Student: How does a small helical binder grip a site that is mostly greasy helix surface, with charged side chains around its rim? The target is a LuxR-family two-component transcriptional regulator from Pseudoduganella flava.

Target: MSRDTRMNARNVLIIDDHPMFRTGLGLILRTALEGIAVQEVGALHEALAPAIAEPAVILLDVHLRGLNGLECVAALLGRWPAAAIVVLSADATEATARAALARGAVAFVPKSDTAADIIDTVRQLLHGEFARQPVDAAAHAPGLTPRQQQVLDLLCQGLPNKTIGRRLDLSENTVRGHVQAVLAFLGAPSRTKAAFEARRRGLVD

Starting binder: SDLKTFKILAELFMKSKDKKEKKELEKALEEVFEKIAKEVKKNRKKFSKDEKDKYFKFFEKVLALVIKELSQ

Predicted structure:
Amino acid sequence: MSRDTRMNARNVLIIDDHPMFRTGLGLILRTALEGIAVQEVGALHEALAPAIAEPAVILLDVHLRGLNGLECVAALLGRWPAAAIVVLSADATEATARAALARGAVAFVPKSDTAADIIDTVRQLLHGEFARQPVDAAAHAPGLTPRQQQVLDLLCQGLPNKTIGRRLDLSENTVRGHVQAVLAFLGAPSRTKAAFEARRRGLVD
Amino acid sequence: SDLKTFKILAELFMKSKDKKEKKELEKALEEVFEKIAKEVKKNRKKFSKDEKDKYFKFFEKVLALVIKELSQ
Repeated sequence: MSRDTRMNARNVLIIDDHPMFRTGLGLILRTALEGIAVQEVGALHEALAPAIAEPAVILLDVHLRGLNGLECVAALLGRWPAAAIVVLSADATEATARAALARGAVAFVPKSDTAADIIDTVRQLLHGEFARQPVDAAAHAPGLTPRQQQVLDLLCQGLPNKTIGRRLDLSENTVRGHVQAVLAFLGAPSRTKAAFEARRRGLVD
Repeated sequence: SDLKTFKILAELFMKSKDKKEKKELEKALEEVFEKIAKEVKKNRKKFSKDEKDKYFKFFEKVLALVIKELSQ
């Protein structure tokens, strides 16, 4: 029985060669997230040193000096197969994002995004709330019923409950019940935030 | 204060068009940043809510500065 499971699960490793960005991000994370440990390094070889404790989350700059950060993903996963790698990039093209995910990163976050977006991604990963696994993540958790999925699809199109009811041959009260169940499933406080969250999770087109 | 000093240096950096001057200002920015970061690391558990917010916003601005101006 491992004594260290909880402490290791909250370790974040930042790999970024810009000292101010690296230190600033570490302080932002320590301020916003309780009980985390942050390790900060400037290069891949420093990240792979024996003294580095196993991270749950790795924030990896795609443009490390001397190496393409995308090429570093394989080395990091070779060392720590369970680590969740988030690639950070000033180059926020679709091609860069696709390449990061294809190499095994769980997420790509543009450096131009707000610190809040980076914090939210790390928080979700540390709490096991980030949907990383393709098919198996969906299969492990109870999902929306087929009817609830139909309601979610129409809700995300901006249709009011009355119109949803007409399309699905349901009363408006029945639709309201499904909407409440969909909000609860998504952890969303409103229809608008539910639509945003559903798109973010890839539950709708 | 070191926050005010950083702000002034950052403004001078963004207005400068001379590469040599910008490199000198970047070094100065890094030095002041390290002083601020050390102070924050030392005292962050003792910070008031207002102080935490002040430094959080400062570090957000630093990240933005690095991405837009210093990532070359």

Tutor: It has to cover nonpolar surface without crowding it or burying an unpaired charge. Here the binder's second and third helices lie against the target's M20 to A32 stretch and reach toward its K111 and A115. All the structures and binding effects we discuss come from computation, with nothing measured. Swaps name binder residues, and each variant is compared with the template, the best design so far.

Student: Give me a call on F6->Y/V66->I/L70->V: keep, cut, or indifferent? F6 touches the target's M20, V66 its H18, M20 and F21, and L70 grazes H18 and M20.

Tutor: Cut; predicted binding worsens. Y6 and I66 keep the same partners, V70 grazes the target's A90 instead, and binder I67 gains S112. These small changes don't explain the loss.

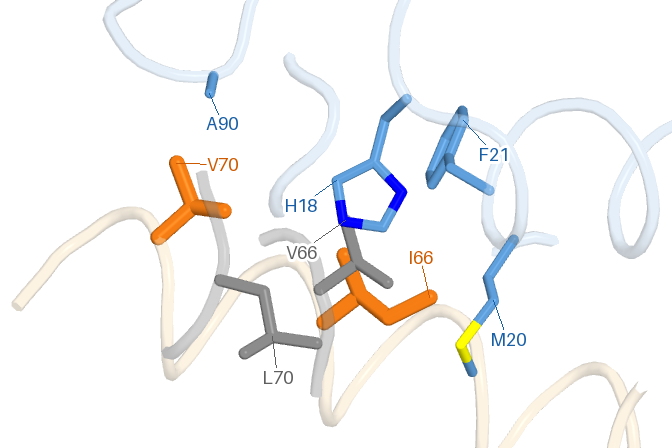
V66->I/L70->V near the target's H18, M20, F21 and A90, with old side chains gray, new ones orange and target residues blue. In every panel, a dashed line is a polar contact in that particular model; the description keeps to bonds found in a majority of the models.

Student: Could A37->S/L63->E boost affinity? A37 brushes the target's T23 and L27, while L63 nestles among F21, G24, L25 and I28.

Tutor: No, predicted binding falls sharply, and no reliable complex emerges. Burying a carboxylate among nonpolar residues is the likeliest cause, though the serine may contribute.

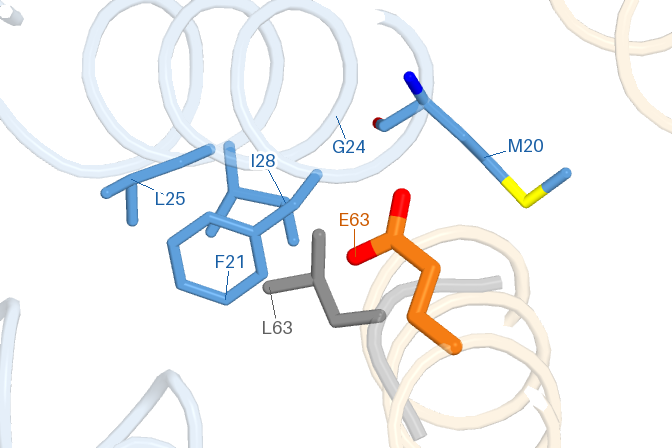
L63->E with the target's M20, F21, G24, L25 and I28.

Student: Tell me plainly whether F33->M/K41->V helps or harms. F33 covers the target's M20 and T23, and K41 lies along L27.

Tutor: It harms predicted binding badly. M33 keeps only T23, and V41 just skims L27 and R30. Neighboring contacts rearrange, but probably can't replace a broad ring and a long side chain.

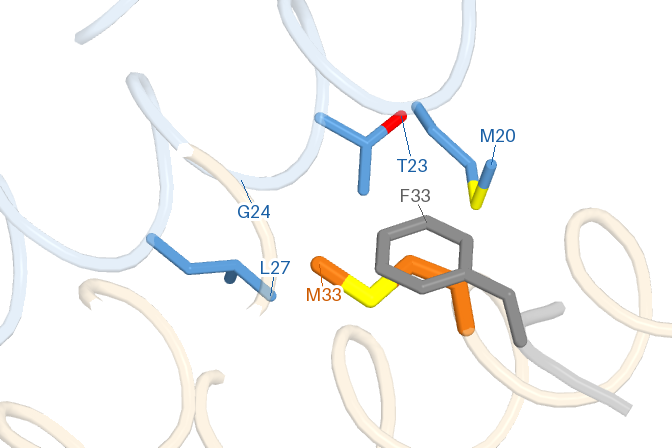
F33->M with the target's M20, T23, G24 and L27.

Student: Keep or cut F6->I/F33->V/K41->N? Both phenylalanines touch the target's M20, F33 also meets T23, and K41 meets L27.

Tutor: Cut; modelled binding is far worse, with no trustworthy placement. All three side chains shrink, plausibly leaving too little to cover the target helix.

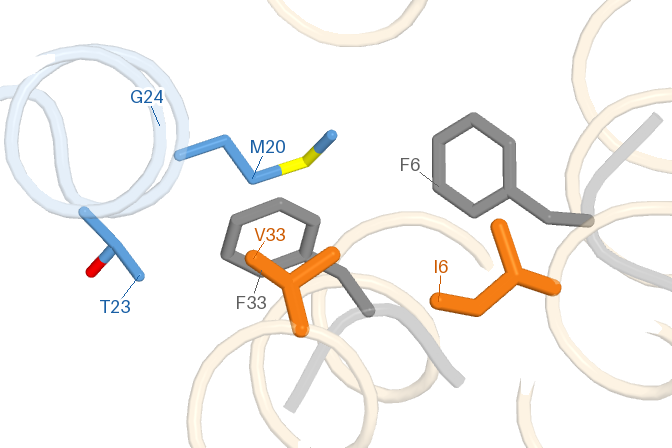
F33->V/F6->I with the target's M20, T23 and G24.

Student: Might K7->D/F56->I strengthen binding? K7 has no lasting contact, and F56 rests against the target's I28, T31 and I119.

Tutor: Yes, binding is predicted to improve, and this becomes the template. I56 sits against T31 and A32, and binder K52 now reaches T31. The smaller side chain may seat better here, though D7, still without a partner, could act indirectly.

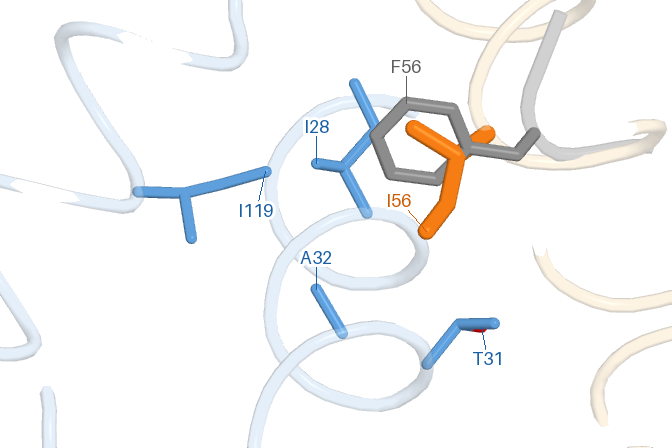
F56->I with the target's I28, T31, A32 and I119.

Student: Does E60->Y/L63->Y help or harm? E60 touches the target's A115, and L63 fills the patch of F21, G24, L25 and I28.

Tutor: It harms greatly, by prediction. Y60 meets I28, A115 and A116. Y63 keeps F21 but turns toward T114, A115 and I118, hydrogen bonding to the backbone of K111 and D113. Binder I56 loses A32, and F59 loses G24. The new contacts apparently can't repay leaving leucine's patch.

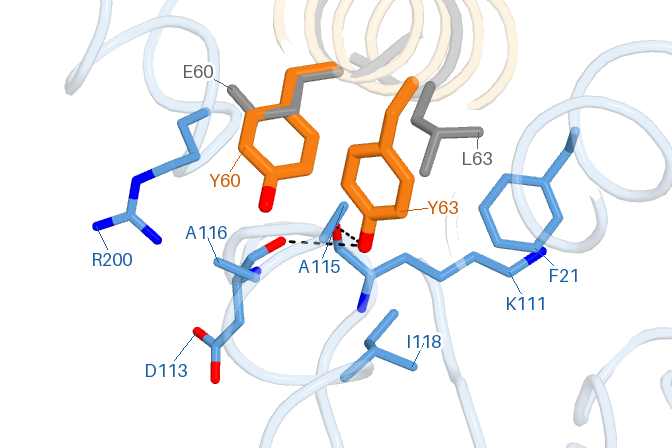
L63->Y/E60->Y, old binder overlaid on the new pose, near the target's F21, K111, D113, A115, A116 and I118.

Student: What's your call on E60->M/V66->Y? E60 meets the target's A115, and V66 now touches H18 and M20.

Tutor: Cut; computed binding drops steeply. M60 keeps A115, but Y66 holds only H18, and binder F59 loses G24. Perhaps the bulky ring props the helix away.

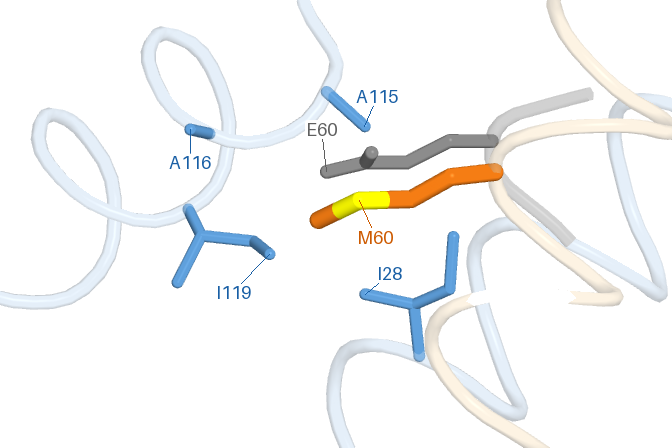
E60->M with the target's I28, A115, A116 and I119.

Student: Could K41->F/L65->F/I67->V raise affinity? K41 lies on the target's L27, L65 has no regular partner, and I67 touches F21 and K111.

Tutor: Yes, predicted binding improves, making this the new template. F41 spans L27 and R30, V67 keeps both partners, and F65 stays off the target. Binder R44 loses a hydrogen bond to R30's backbone, and F59 loses G24. A ring should suit leucine and arginine better than a positive lysine does, but the three swaps share the credit.

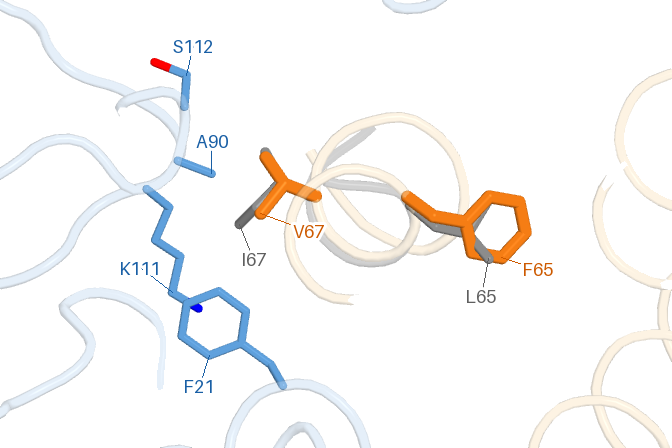
I67->V/L65->F, old binder overlaid on the new pose, with the target's F21, A90, K111 and S112.

Student: Plainly, does M14->H/E60->F/K68->Y help? Of these, only E60 consistently touches the target, at A115.

Tutor: It does heavy harm to predicted binding. F60 reaches I28, A115 and I119, Y68 hydrogen bonds to S112, and H14 remains unengaged. Binder K52, however, loses its salt bridge to the target's E34. That may matter, but the contacts hardly explain so large a drop.

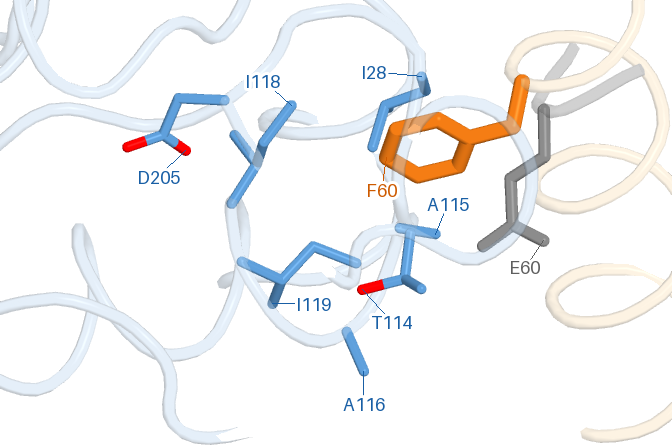
E60->F near the target's I28, A115, A116 and I119.

Student: Keep, cut, or indifferent on F41->Y/F59->Y/L70->G? F41 covers the target's L27 and R30, F59 its L27 and I28, and L70 skims H18 and M20.

Tutor: Cut; predicted binding is much poorer, and the binder finds no dependable position. A hydroxyl at 59 may be buried without a partner, and glycine can loosen a helix.

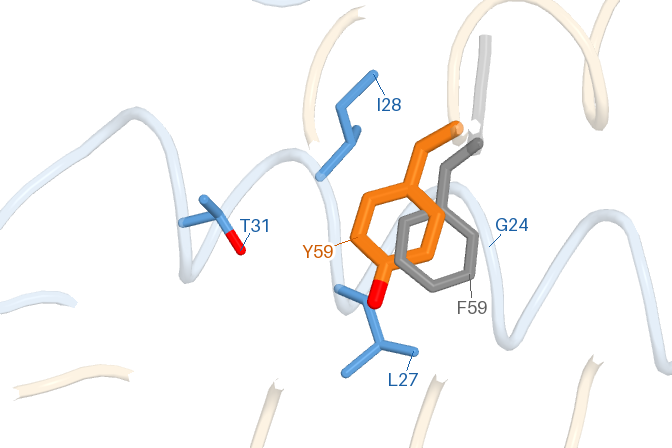
F59->Y with the target's G24, L27, I28 and T31.

Student: Could F33->L/I56->M tighten binding? F33 now covers the target's M20, T23 and G24, and I56 touches T31 and A32.

Tutor: No, binding is expected to weaken greatly. M56 adds I28, but L33 loses G24, and binder R44 and K52 let go of R30 and T31. Despite some gains elsewhere, leucine may not match a flat ring over the space that glycine leaves.

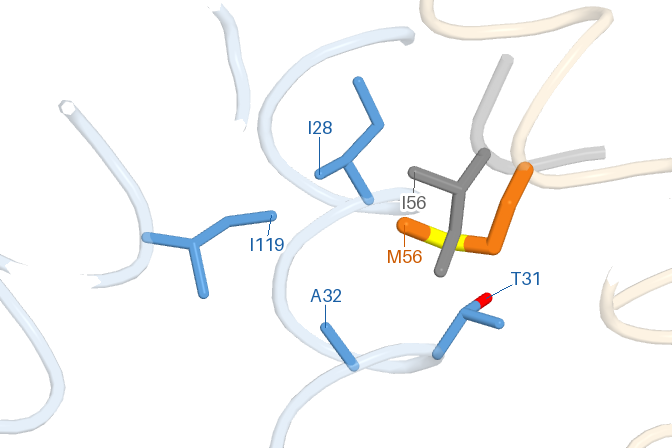
I56->M with the target's I28, T31, A32 and I119.

Student: Is E60->D/L63->I a help or a harm? E60 leans on the target's A115, and L63 on F21, G24, L25 and I28.

Tutor: A large predicted harm, with no credible binding arrangement. Isoleucine is as greasy as leucine but branches nearer the backbone, so shape may be the problem. Aspartate also shortens the reach and suits helices less well.

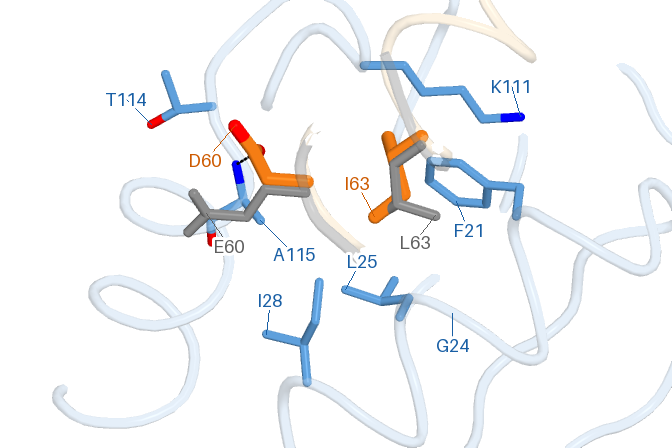
L63->I/E60->D near the target's F21, G24, L25, I28 and A115.

Student: Your call on L29->P/F41->K? L29 only brushes the target's M20, while F41 meets L27 and R30.

Tutor: Cut; modelled binding worsens a lot. P29 makes no lasting contact, and K41 keeps L27 without R30. Proline probably disturbs the second helix, so this doesn't isolate the ring's worth.

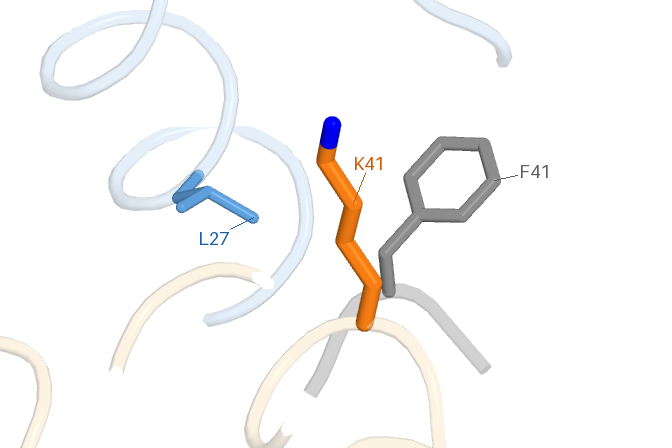
F41->K, old binder overlaid on the new pose, with the target's L27.

Student: Might F33->L/K57->Y/L63->V improve affinity? F33 meets the target's M20, T23 and G24, K57 has no steady partner, and L63 meets F21, G24, L25 and I28.

Tutor: No, predicted affinity falls a long way, and the binder shifts. L33 loses G24, V63 touches only F21 and K111, and Y57 stays unengaged. Binder F41 and I56 also slip off L27 and T31. Shrinking both central side chains likely unseats the helices.

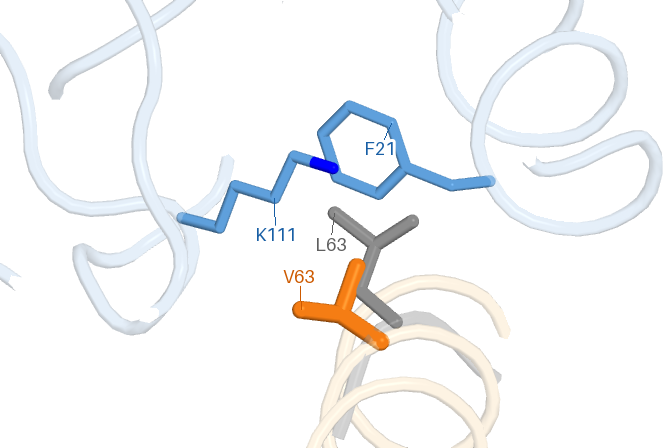
L63->V, old binder overlaid on the new pose, with the target's F21 and K111.

Student: Tell me whether F33->H/F41->K/R44->Q helps or harms. F33 covers the target's M20, T23 and G24, F41 its L27 and R30, and R44 lies against R30 despite their like charges.

Tutor: It harms severely, in the prediction. H33 loses G24. Q44 keeps R30 without the repulsion, but K41, still on L27, brings another positive charge near that arginine. Trading two nonpolar rings for polar groups probably costs too much.

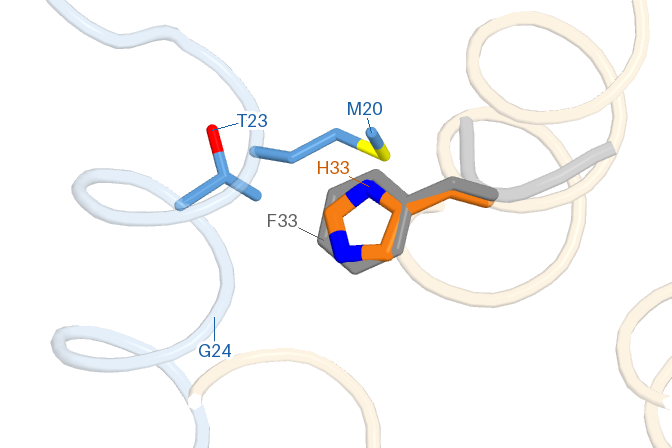
F33->H with the target's M20, T23 and G24.

Student: Keep or cut M14->K/E69->R? Neither residue stays in contact with the target.

Tutor: Cut; predicted binding worsens. Neither replacement finds a steady partner, so contacts offer no explanation. The added positive charge might act on the fold or at a distance.

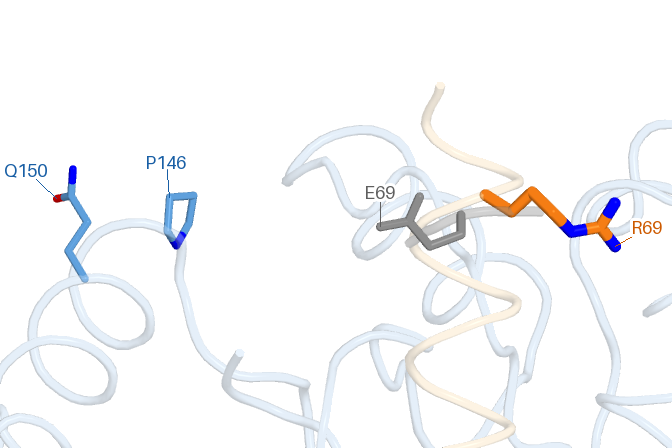
E69->R with the target's P146 and Q150.

Student: Could R44->K/F59->N/E60->Q boost binding? R44 touches the target's R30, F59 its L27 and I28, and E60 its A115.

Tutor: No, computed binding is far weaker, and the placement becomes unreliable. Putting a small amide where a ring covered leucine and isoleucine seems the likeliest cause, though it isn't tested alone.

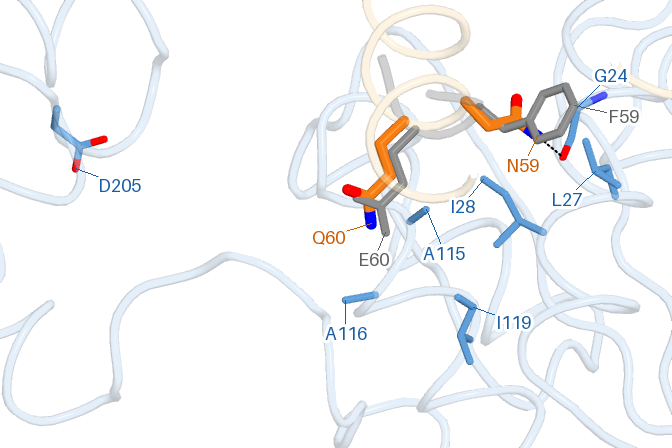
F59->N/E60->Q near the target's G24, L27, I28 and A115.

Student: Which design comes out best overall?

Tutor: The one carrying K7->D/K41->F/F56->I/L65->F/I67->V. It is predicted to bind far better than the start, with a confidently modelled interface.

Final binder: SDLKTFDILAELFMKSKDKKEKKELEKALEEVFEKIAKEVFKNRKKFSKDEKDKYIKFFEKVLAFVVKELSQ

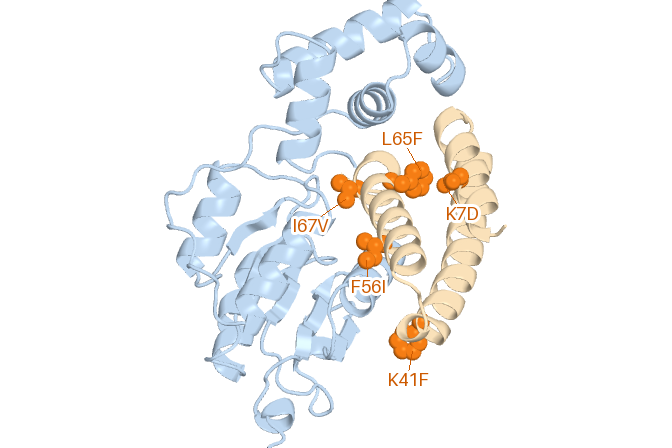
The whole final complex, target pale blue and binder pale orange, with side chains that differ from the start as orange spheres.

Student: So what does this target want from a binder?

Tutor: The predictions favor a closely fitted nonpolar face. That means leucine at binder position 63 against the target's F21, G24, L25 and I28, with phenylalanines at 33 over M20, T23 and G24, at 59 over L27 and I28, and at 41 over L27 and R30. Compact branched side chains suit the edges: isoleucine at 56 by T31 and A32, and valines at 66 by H18 and M20 and at 67 by F21 and K111. They also favor keeping binder E60 beside the target's A115, and binder K52 paired with its E34.

They disfavor charge or a different shape at 63, smaller or more polar replacements for the rings, extra bulk at 60 and 66, and proline within the second helix. Because the swaps always come in groups, each preference is an inference, best supported at 33, 60 and 63, where every variant with a replacement fares far worse.